# A minibinder against a pRiA4b Orf3-like domain

The surface covered by this binder was built mostly from loops, with exposed hydrophobic side chains lying among many acidic ones. It belonged to a plasmid pRiA4b Orf3-like domain-containing protein from Neisseriaceae.

Target sequence: MMAKPVLCFQLRVHLAGSEPEIWRRLLVPAEATLYDLHWILQAAFGWEACHLYQFGMENGGAAGRVYPDFEDFDFDDPEDCERRAMETAPKLRDVLPVGERMIYTYDMGDDWEHVILCEALMIKPPRLRLPACTDGAMNHALEDVGGIWGYQEIVDVIANQHHPDYQQAVADLQESFGKRILKYDAAAFDPKKIKFPRV

Starting 89-residue binder: MREEVFQKALRLFDRVLEDAGDDDEAVKRAFRKMRRKGKPVSQILDYVVMRLKEKGEMENPEVRAEYDRLKRGARRVRADEDDDDDLFR

The two are predicted to dock like this:
Amino acid sequence: MMAKPVLCFQLRVHLAGSEPEIWRRLLVPAEATLYDLHWILQAAFGWEACHLYQFGMENGGAAGRVYPDFEDFDFDDPEDCERRAMETAPKLRDVLPVGERMIYTYDMGDDWEHVILCEALMIKPPRLRLPACTDGAMNHALEDVGGIWGYQEIVDVIANQHHPDYQQAVADLQESFGKRILKYDAAAFDPKKIKFPRV
Amino acid sequence: MREEVFQKALRLFDRVLEDAGDDDEAVKRAFRKMRRKGKPVSQILDYVVMRLKEKGEMENPEVRAEYDRLKRGARRVRADEDDDDDLFR
Repeated sequence: MMAKPVLCFQLRVHLAGSEPEIWRRLLVPAEATLYDLHWILQAAFGWEACHLYQFGMENGGAAGRVYPDFEDFDFDDPEDCERRAMETAPKLRDVLPVGERMIYTYDMGDDWEHVILCEALMIKPPRLRLPACTDGAMNHALEDVGGIWGYQEIVDVIANQHHPDYQQAVADLQESFGKRILKYDAAAFDPKKIKFPRV
Repeated sequence: MREEVFQKALRLFDRVLEDAGDDDEAVKRAFRKMRRKGKPVSQILDYVVMRLKEKGEMENPEVRAEYDRLKRGARRVRADEDDDDDLFR
């Protein structure tokens, strides 16, 4: 008697406005919720989970729905809001049909928009643990730098050690990210280095 | 330093609401509660900016510039406490 196959979604996700495009191809469990997907995206794009997030969902031309819904936020009990986000998360399969897209916004001030395309529902490849990243390009952007435009400006400056602002940009980055930023390479990407949470 | 950034965020919120003729002491109490519960200043700033966006105030360049300065200040405090190689794959 054969074991029942494990199903997964293949998602292609890119950071809107990035050039060259910062993108990931992900395999996620078919039963994943949007709360699970939030943590998968945090890992895939190297975010520190220090900001709020929101998914914008499309429903066939009607006004989009959002998750989490911050109209339900109880400012008197912020820990309850996290629990409610986890408990009320829709399943990905219920809100993102194959071939359709949705937007994941991280950081309400920087507005990092991630365009999520559902490419396929498929049988999980054997010996591959979910979630997984199977392809991609470009390193993740940098947290708290003023969104995609602030990031692109930083990359332009640090790509040229003779840029008149080079030394100041590197100094500012070290203050913000520590000495390890000196090893940052905006073009470097290895999907095997992503450490995903269990979902 | 974290306290200074937080107090500046509260003052930004107060000024913007006063200029709009709005007084939201319940929201300010919630921000102070988040601070006491150890929420990162960056998350508190997200709630501040969401409320400012709801009021249309983030379109004001002076408000935006002050928010950007606070965000940079909050980032520098966090960097002093973190040294995680996984952030720079």

All structures and outcomes here were computed, and none was tested experimentally. Each round made substitutions in the parent sequence, the best binder up to that point, and was judged against it.

At the start, the binder's third helix lay across target His51, Leu52 and Met108. Its second helix covered target Phe75, and its tail reached toward target Phe177 and Arg180.

## Round 1: aspartate 46 to histidine, aspartate 82 to alanine, aspartate 85 to phenylalanine, phenylalanine 88 to glutamine

This variant was predicted to perform far worse than the parent sequence and was dropped. No reliable complex emerged. Binder Asp46 had hydrogen-bonded to target His51 and the Leu52 backbone, Asp85 had paired with target Arg180, and Phe88 had nestled against target Leu142, Phe177 and Tyr184. Any of these losses could have mattered, whereas binder Asp82 had no lasting contact.

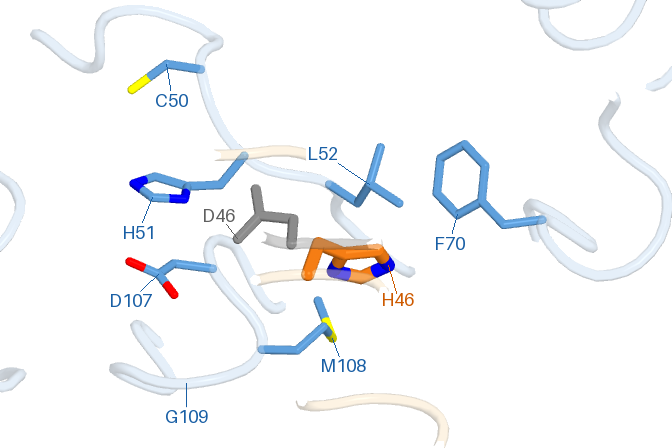
Aspartate 46 to histidine near target His51, Leu52 and Met108, with the old side chain gray, the new one orange and target residues blue. Here and below, any dashes link polar atoms that lie close in one sampled model; a bond that most other predictions lack is treated as absent in the text.

## Round 2: aspartate 83 to asparagine

The modelled complex was likely no tighter or looser, so the parent sequence stayed. Binder Asp83 had only grazed target Arg180, and asparagine made no stable contact, suggesting that this charge contributed little.

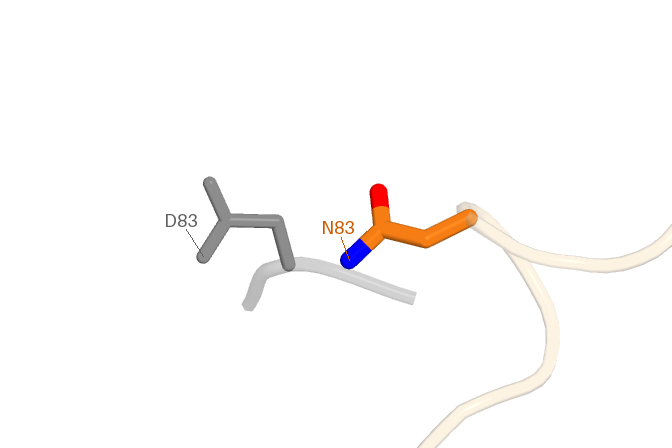
Aspartate 83 to asparagine, with the old binder overlaid on the new pose and no target residue near enough to draw.

## Round 3: valine 27 to aspartate, lysine 53 to phenylalanine, aspartate 85 to tyrosine, arginine 89 to tryptophan

Predicted binding appeared greatly diminished, and the set was discarded. Binder Asp27 lost valine's contact with target Phe75. Phe53 merely brushed target Met108, where lysine had hydrogen-bonded to the backbone while pairing with target Asp111. Binder Tyr85 gave up the salt bridge to target Arg180 but reached its backbone and Glu48, while Trp89 settled against target Arg180 and Tyr184. The new aromatic packing apparently could not offset the losses.

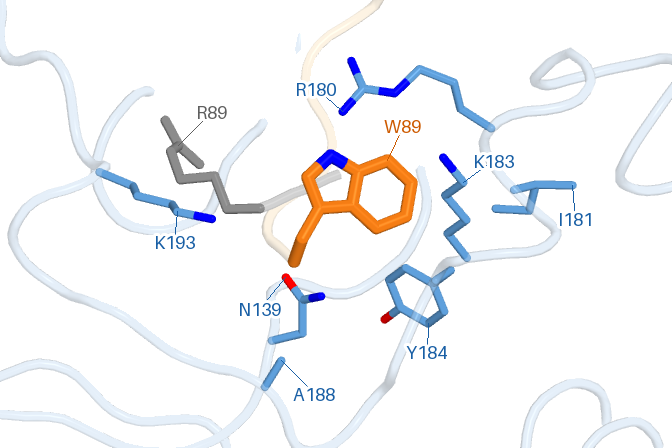
Arginine 89 to tryptophan near target Asn139, Arg180, Tyr184 and Lys193.

## Round 4: aspartate 85 to glutamate

Predicted affinity held steady, and the parent sequence was retained. The longer binder side chain kept its charge but scarcely touched target Arg180, so the original salt bridge looked dispensable.

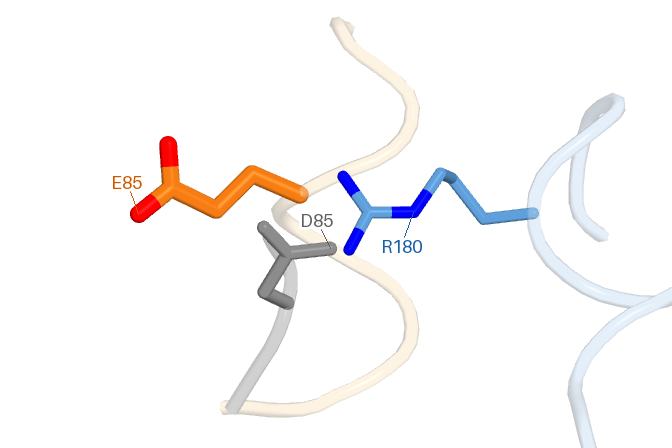
Aspartate 85 to glutamate beside target Arg180.

## Round 5: alanine 30 to arginine, aspartate 46 to threonine, alanine 79 to tyrosine, aspartate 85 to glutamine

The variant performed far worse in the prediction and was set aside. It had no dependable pose. Binder Ala30 had rested on target Phe75, where arginine might fit poorly, and threonine lacked the carboxylate that Asp46 had offered target His51. Binder Ala79 had been free of steady contacts, and Asp85 had paired with target Arg180. The individual effects could not be separated.

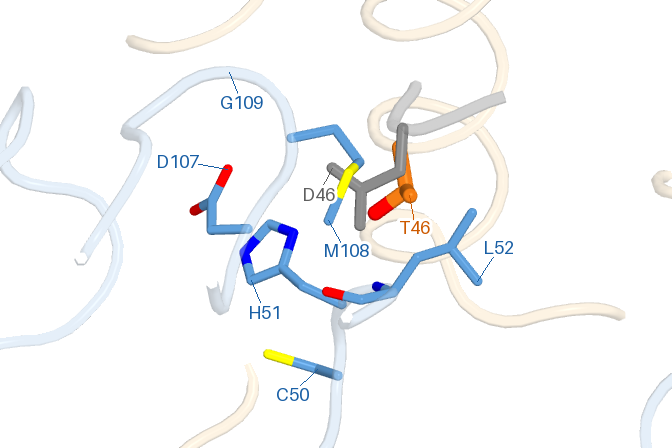
Aspartate 46 to threonine, overlaid on the earlier pose near target His51, Leu52 and Met108.

## Round 6: valine 49 to alanine

The modelled complex was likely much tighter, and this variant became the parent sequence. Binder Val49 had touched target Met108 and Gly109, whereas alanine touched only Met108. Farther off, the binder's second helix lost contacts with target Phe75 and Asp76. Its first helix engaged instead, with Val5 on target Phe75 and Arg2 forming a salt bridge to target Glu71. Trimming the branched side chain perhaps let the binder seat itself better against the loop.

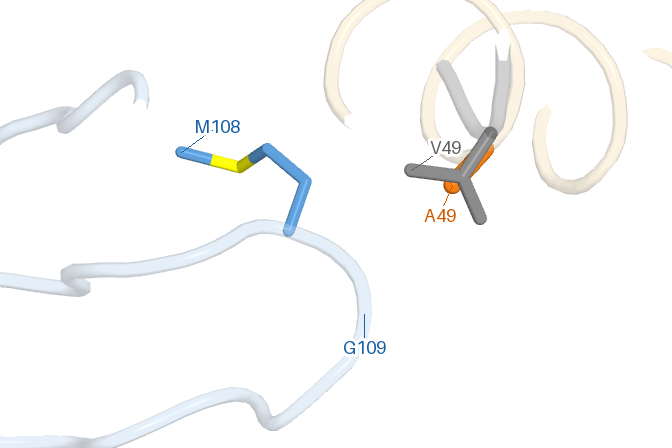
Valine 49 to alanine beside target Met108 and Gly109.

## Round 7: lysine 37 to glutamate

Computed binding appeared unaffected, and the substitution was not kept. Neither side chain at binder position 37 held a contact with the target, which probably explained why reversing the charge was tolerated.

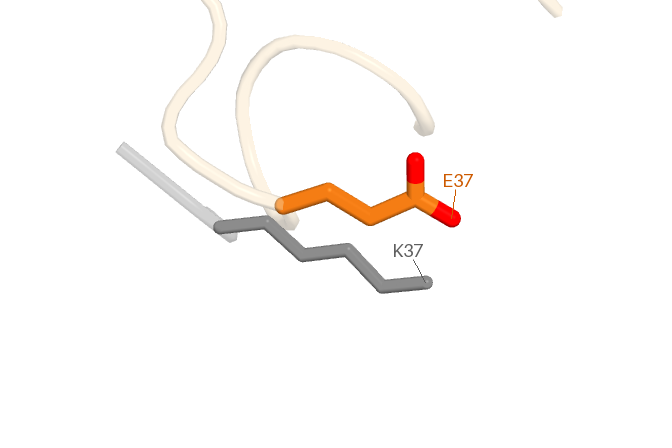
Lysine 37 to glutamate, with no target residue close enough to show.

## Round 8: aspartate 46 to alanine, arginine 75 to histidine, arginine 78 to proline, leucine 87 to isoleucine

Predicted affinity fell sharply, and the parent sequence stood. The binder could not be placed with confidence. Its Asp46 had hydrogen-bonded to target His51 and the backbones of Leu52 and Met108, which alanine's methyl could not do. Binder Arg75 had bonded to the target Asp144 backbone, Arg78 had paired with target Glu48, and Leu87 had leaned on target Phe177 and Arg180. Proline may also have disrupted the fourth helix.

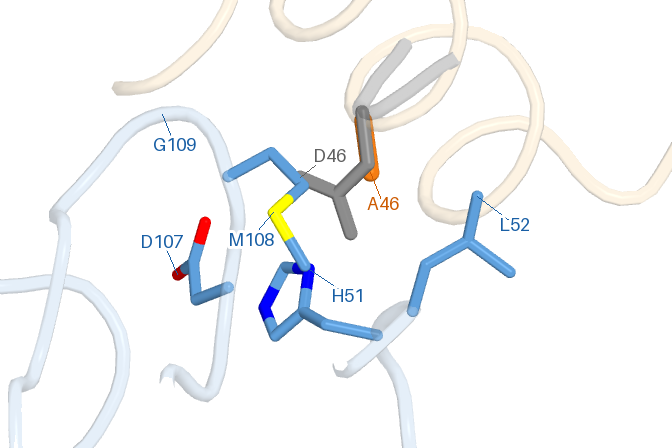
Aspartate 46 to alanine near target His51, Leu52 and Met108.

## Round 9: alanine 79 to valine

The variant was predicted to perform on par with the parent sequence, which was retained. Binder position 79 had no persistent contact before or after, so the added hydrophobic bulk seemingly found no partner.

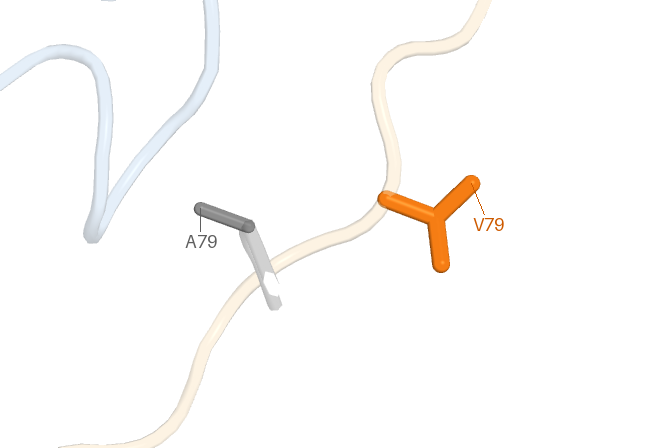
Alanine 79 to valine, with the old binder overlaid on the new pose and no target residue within drawing range.

## Round 10: arginine 78 to alanine

The predicted complex was likely just as tight, and the parent sequence remained. Binder Ala78 lost the salt bridge to target Glu48 but still touched target Phe177, and its backbone hydrogen-bonded to those of target Glu175 and Ser176. These main-chain bonds may have compensated.

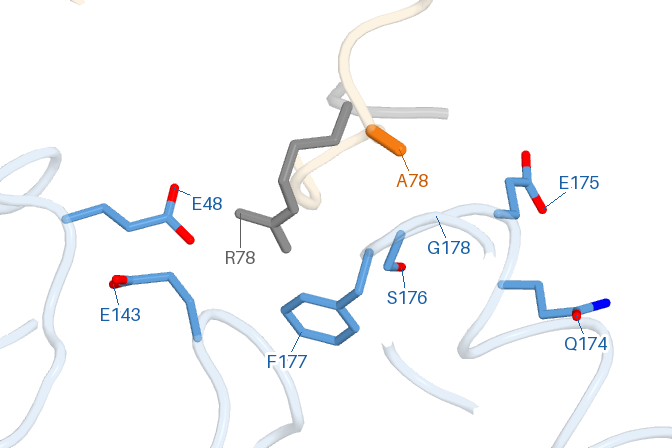
Arginine 78 to alanine near target Glu48, Glu175, Ser176 and Phe177.

## Round 11: alanine 79 to valine, aspartate 84 to alanine, aspartate 85 to lysine, leucine 87 to tyrosine

Modelled binding appeared diminished, and the variant was dropped. Binder Tyr87 added hydrogen bonds to target Glu48 and Glu143, Val79 met target Ser176 and Phe177, and Ala84 skimmed Phe177. Binder Lys85 lay against the like-charged target Arg180. The pose shifted, however, and binder Arg2 and Val5 released target Glu71 and Phe75. The gains around the tail may have come at the first helix's expense.

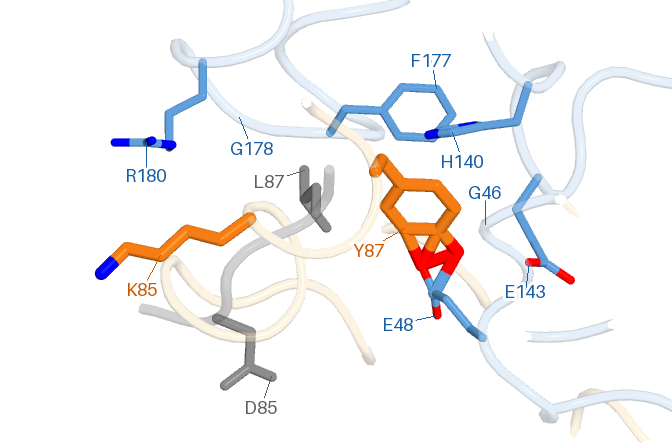
Leucine 87 to tyrosine and aspartate 85 to lysine near target Glu48, Glu143, Phe177 and Arg180.

## Round 12: alanine 79 to tyrosine

Computed affinity held level, leaving the parent sequence in place. Even a large ring at binder position 79 found no steady partner. A salt bridge appeared between binder Glu54 and target Arg65, without evident benefit.

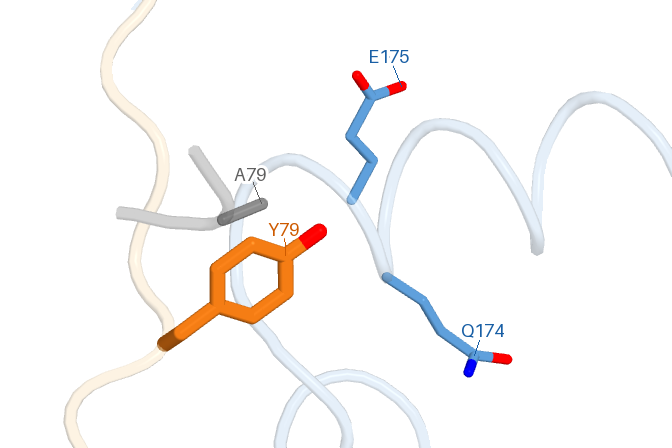
Alanine 79 to tyrosine near target Gln174 and Glu175, with the old binder overlaid on the new pose.

## Round 13: arginine 89 to lysine

The variant matched the parent sequence in predicted performance and was not adopted. The binder's last residue stayed positive and made only glancing contacts either way, including with target Gly46 and Lys193, so little seemed at stake.

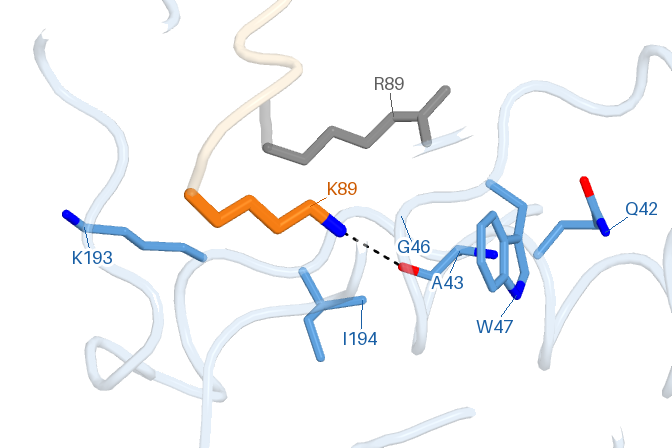
Arginine 89 to lysine near target Ala43, Gly46 and Lys193.

## Round 14: isoleucine 44 to glutamate, aspartate 46 to tyrosine, aspartate 86 to lysine, arginine 89 to glutamine

The complex was predicted to be far looser, and these substitutions were discarded. No trustworthy pose was found. Glutamate put a charge where binder Ile44 had packed against target Phe75, and tyrosine replaced the compact Asp46 that bonded to target His51. Both were likelier causes than the changes at binder Asp86 and Arg89, which had little or no contact.

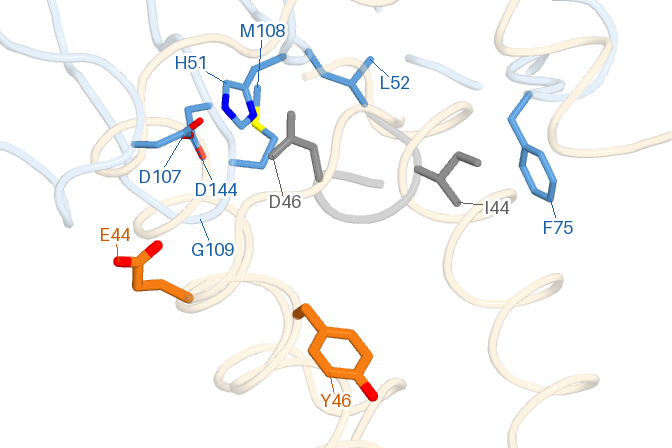
Aspartate 46 to tyrosine and isoleucine 44 to glutamate, overlaid on the earlier pose near target His51, Leu52 and Phe75.

## Round 15: phenylalanine 13 to tyrosine, glutamine 43 to arginine, methionine 50 to isoleucine, glycine 73 to alanine

Predicted binding appeared enhanced, and this became the parent sequence. Binder Arg43 kept glutamine's contacts with target His51 and Leu52, adding target Cys50 and a hydrogen bond to the target Ala49 backbone. Binder Ile50 covered target Phe70 and Met108, as methionine had. Binder Tyr13 and Ala73 stayed clear of the target, though alanine may have steadied its helix. The pose shifted, bringing binder Val5 and Phe6 onto target Glu71 and pairing binder Lys8 with target Asp74, while binder Ala49 left target Met108. No single substitution could be credited.

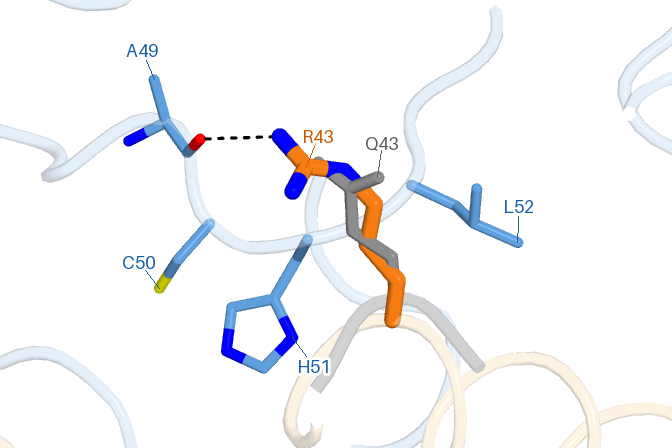
Glutamine 43 to arginine beside target Ala49, Cys50, His51 and Leu52.

## Round 16: arginine 43 to glutamine

Predicted affinity was essentially unchanged, so arginine stayed. Binder Gln43 still lay against target His51 and Leu52 but lost target Cys50 and the backbone hydrogen bond. The previous gain therefore probably rested on one or more of the other substitutions.

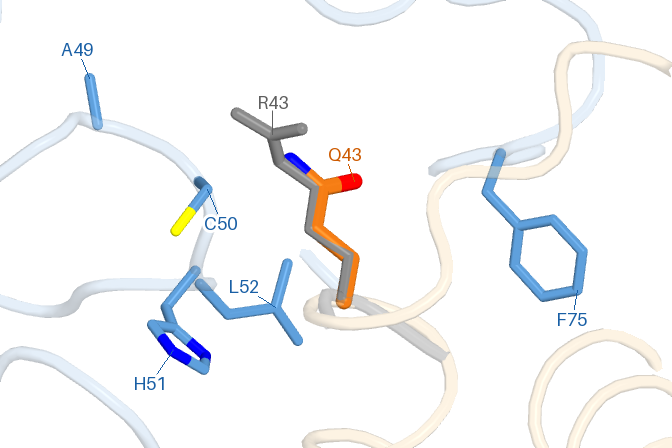
Arginine 43 to glutamine near target Ala49, Cys50, His51 and Leu52.

## The final design

The best design came from round 15 and carried Tyr13, Arg43, Ala49, Ile50 and Ala73. It had a confidently modelled interface and was predicted to bind far better than the starting binder.

Final sequence: MREEVFQKALRLYDRVLEDAGDDDEAVKRAFRKMRRKGKPVSRILDYVAIRLKEKGEMENPEVRAEYDRLKRAARRVRADEDDDDDLFR

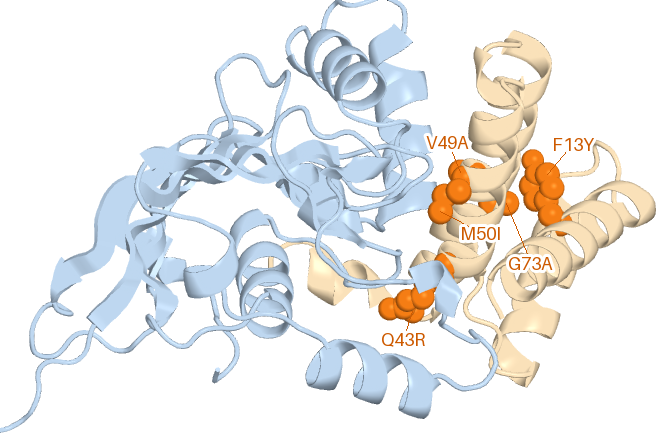
The final complex, with the target pale blue, the binder pale orange and side chains that differ from the start as orange spheres.

## What this target wants from a binder

The predictions favored a small side chain at binder position 49, beside the target's Met108 and Gly109 loop. They also favored keeping binder Asp46 bonded to target His51 and the nearby backbone. Every variant replacing it lost a reliable pose, although each carried other substitutions too.

The preferred model covered target Phe75 with nonpolar binder residues, including Val5, Ala9, Leu12, Ile44 and Tyr47, and placed a hydrophobic side chain at binder position 50 against target Phe70 and Met108. Basic residues met the surrounding acids: binder Lys8 paired with target Asp74 and Asp76, Lys53 with target Asp111, Lys71 with target Asp107 and Asp110, and Arg75 with target Glu48 and Asp144.

Single substitutions at binder positions 37, 43, 78, 79, 83, 85 and 89 made little predicted difference. On the less certain evidence of combined substitutions, the predictions favored avoiding charges in the packing around target Phe75, removal of binder Lys53, and extra tail contacts that cost the first helix its hold.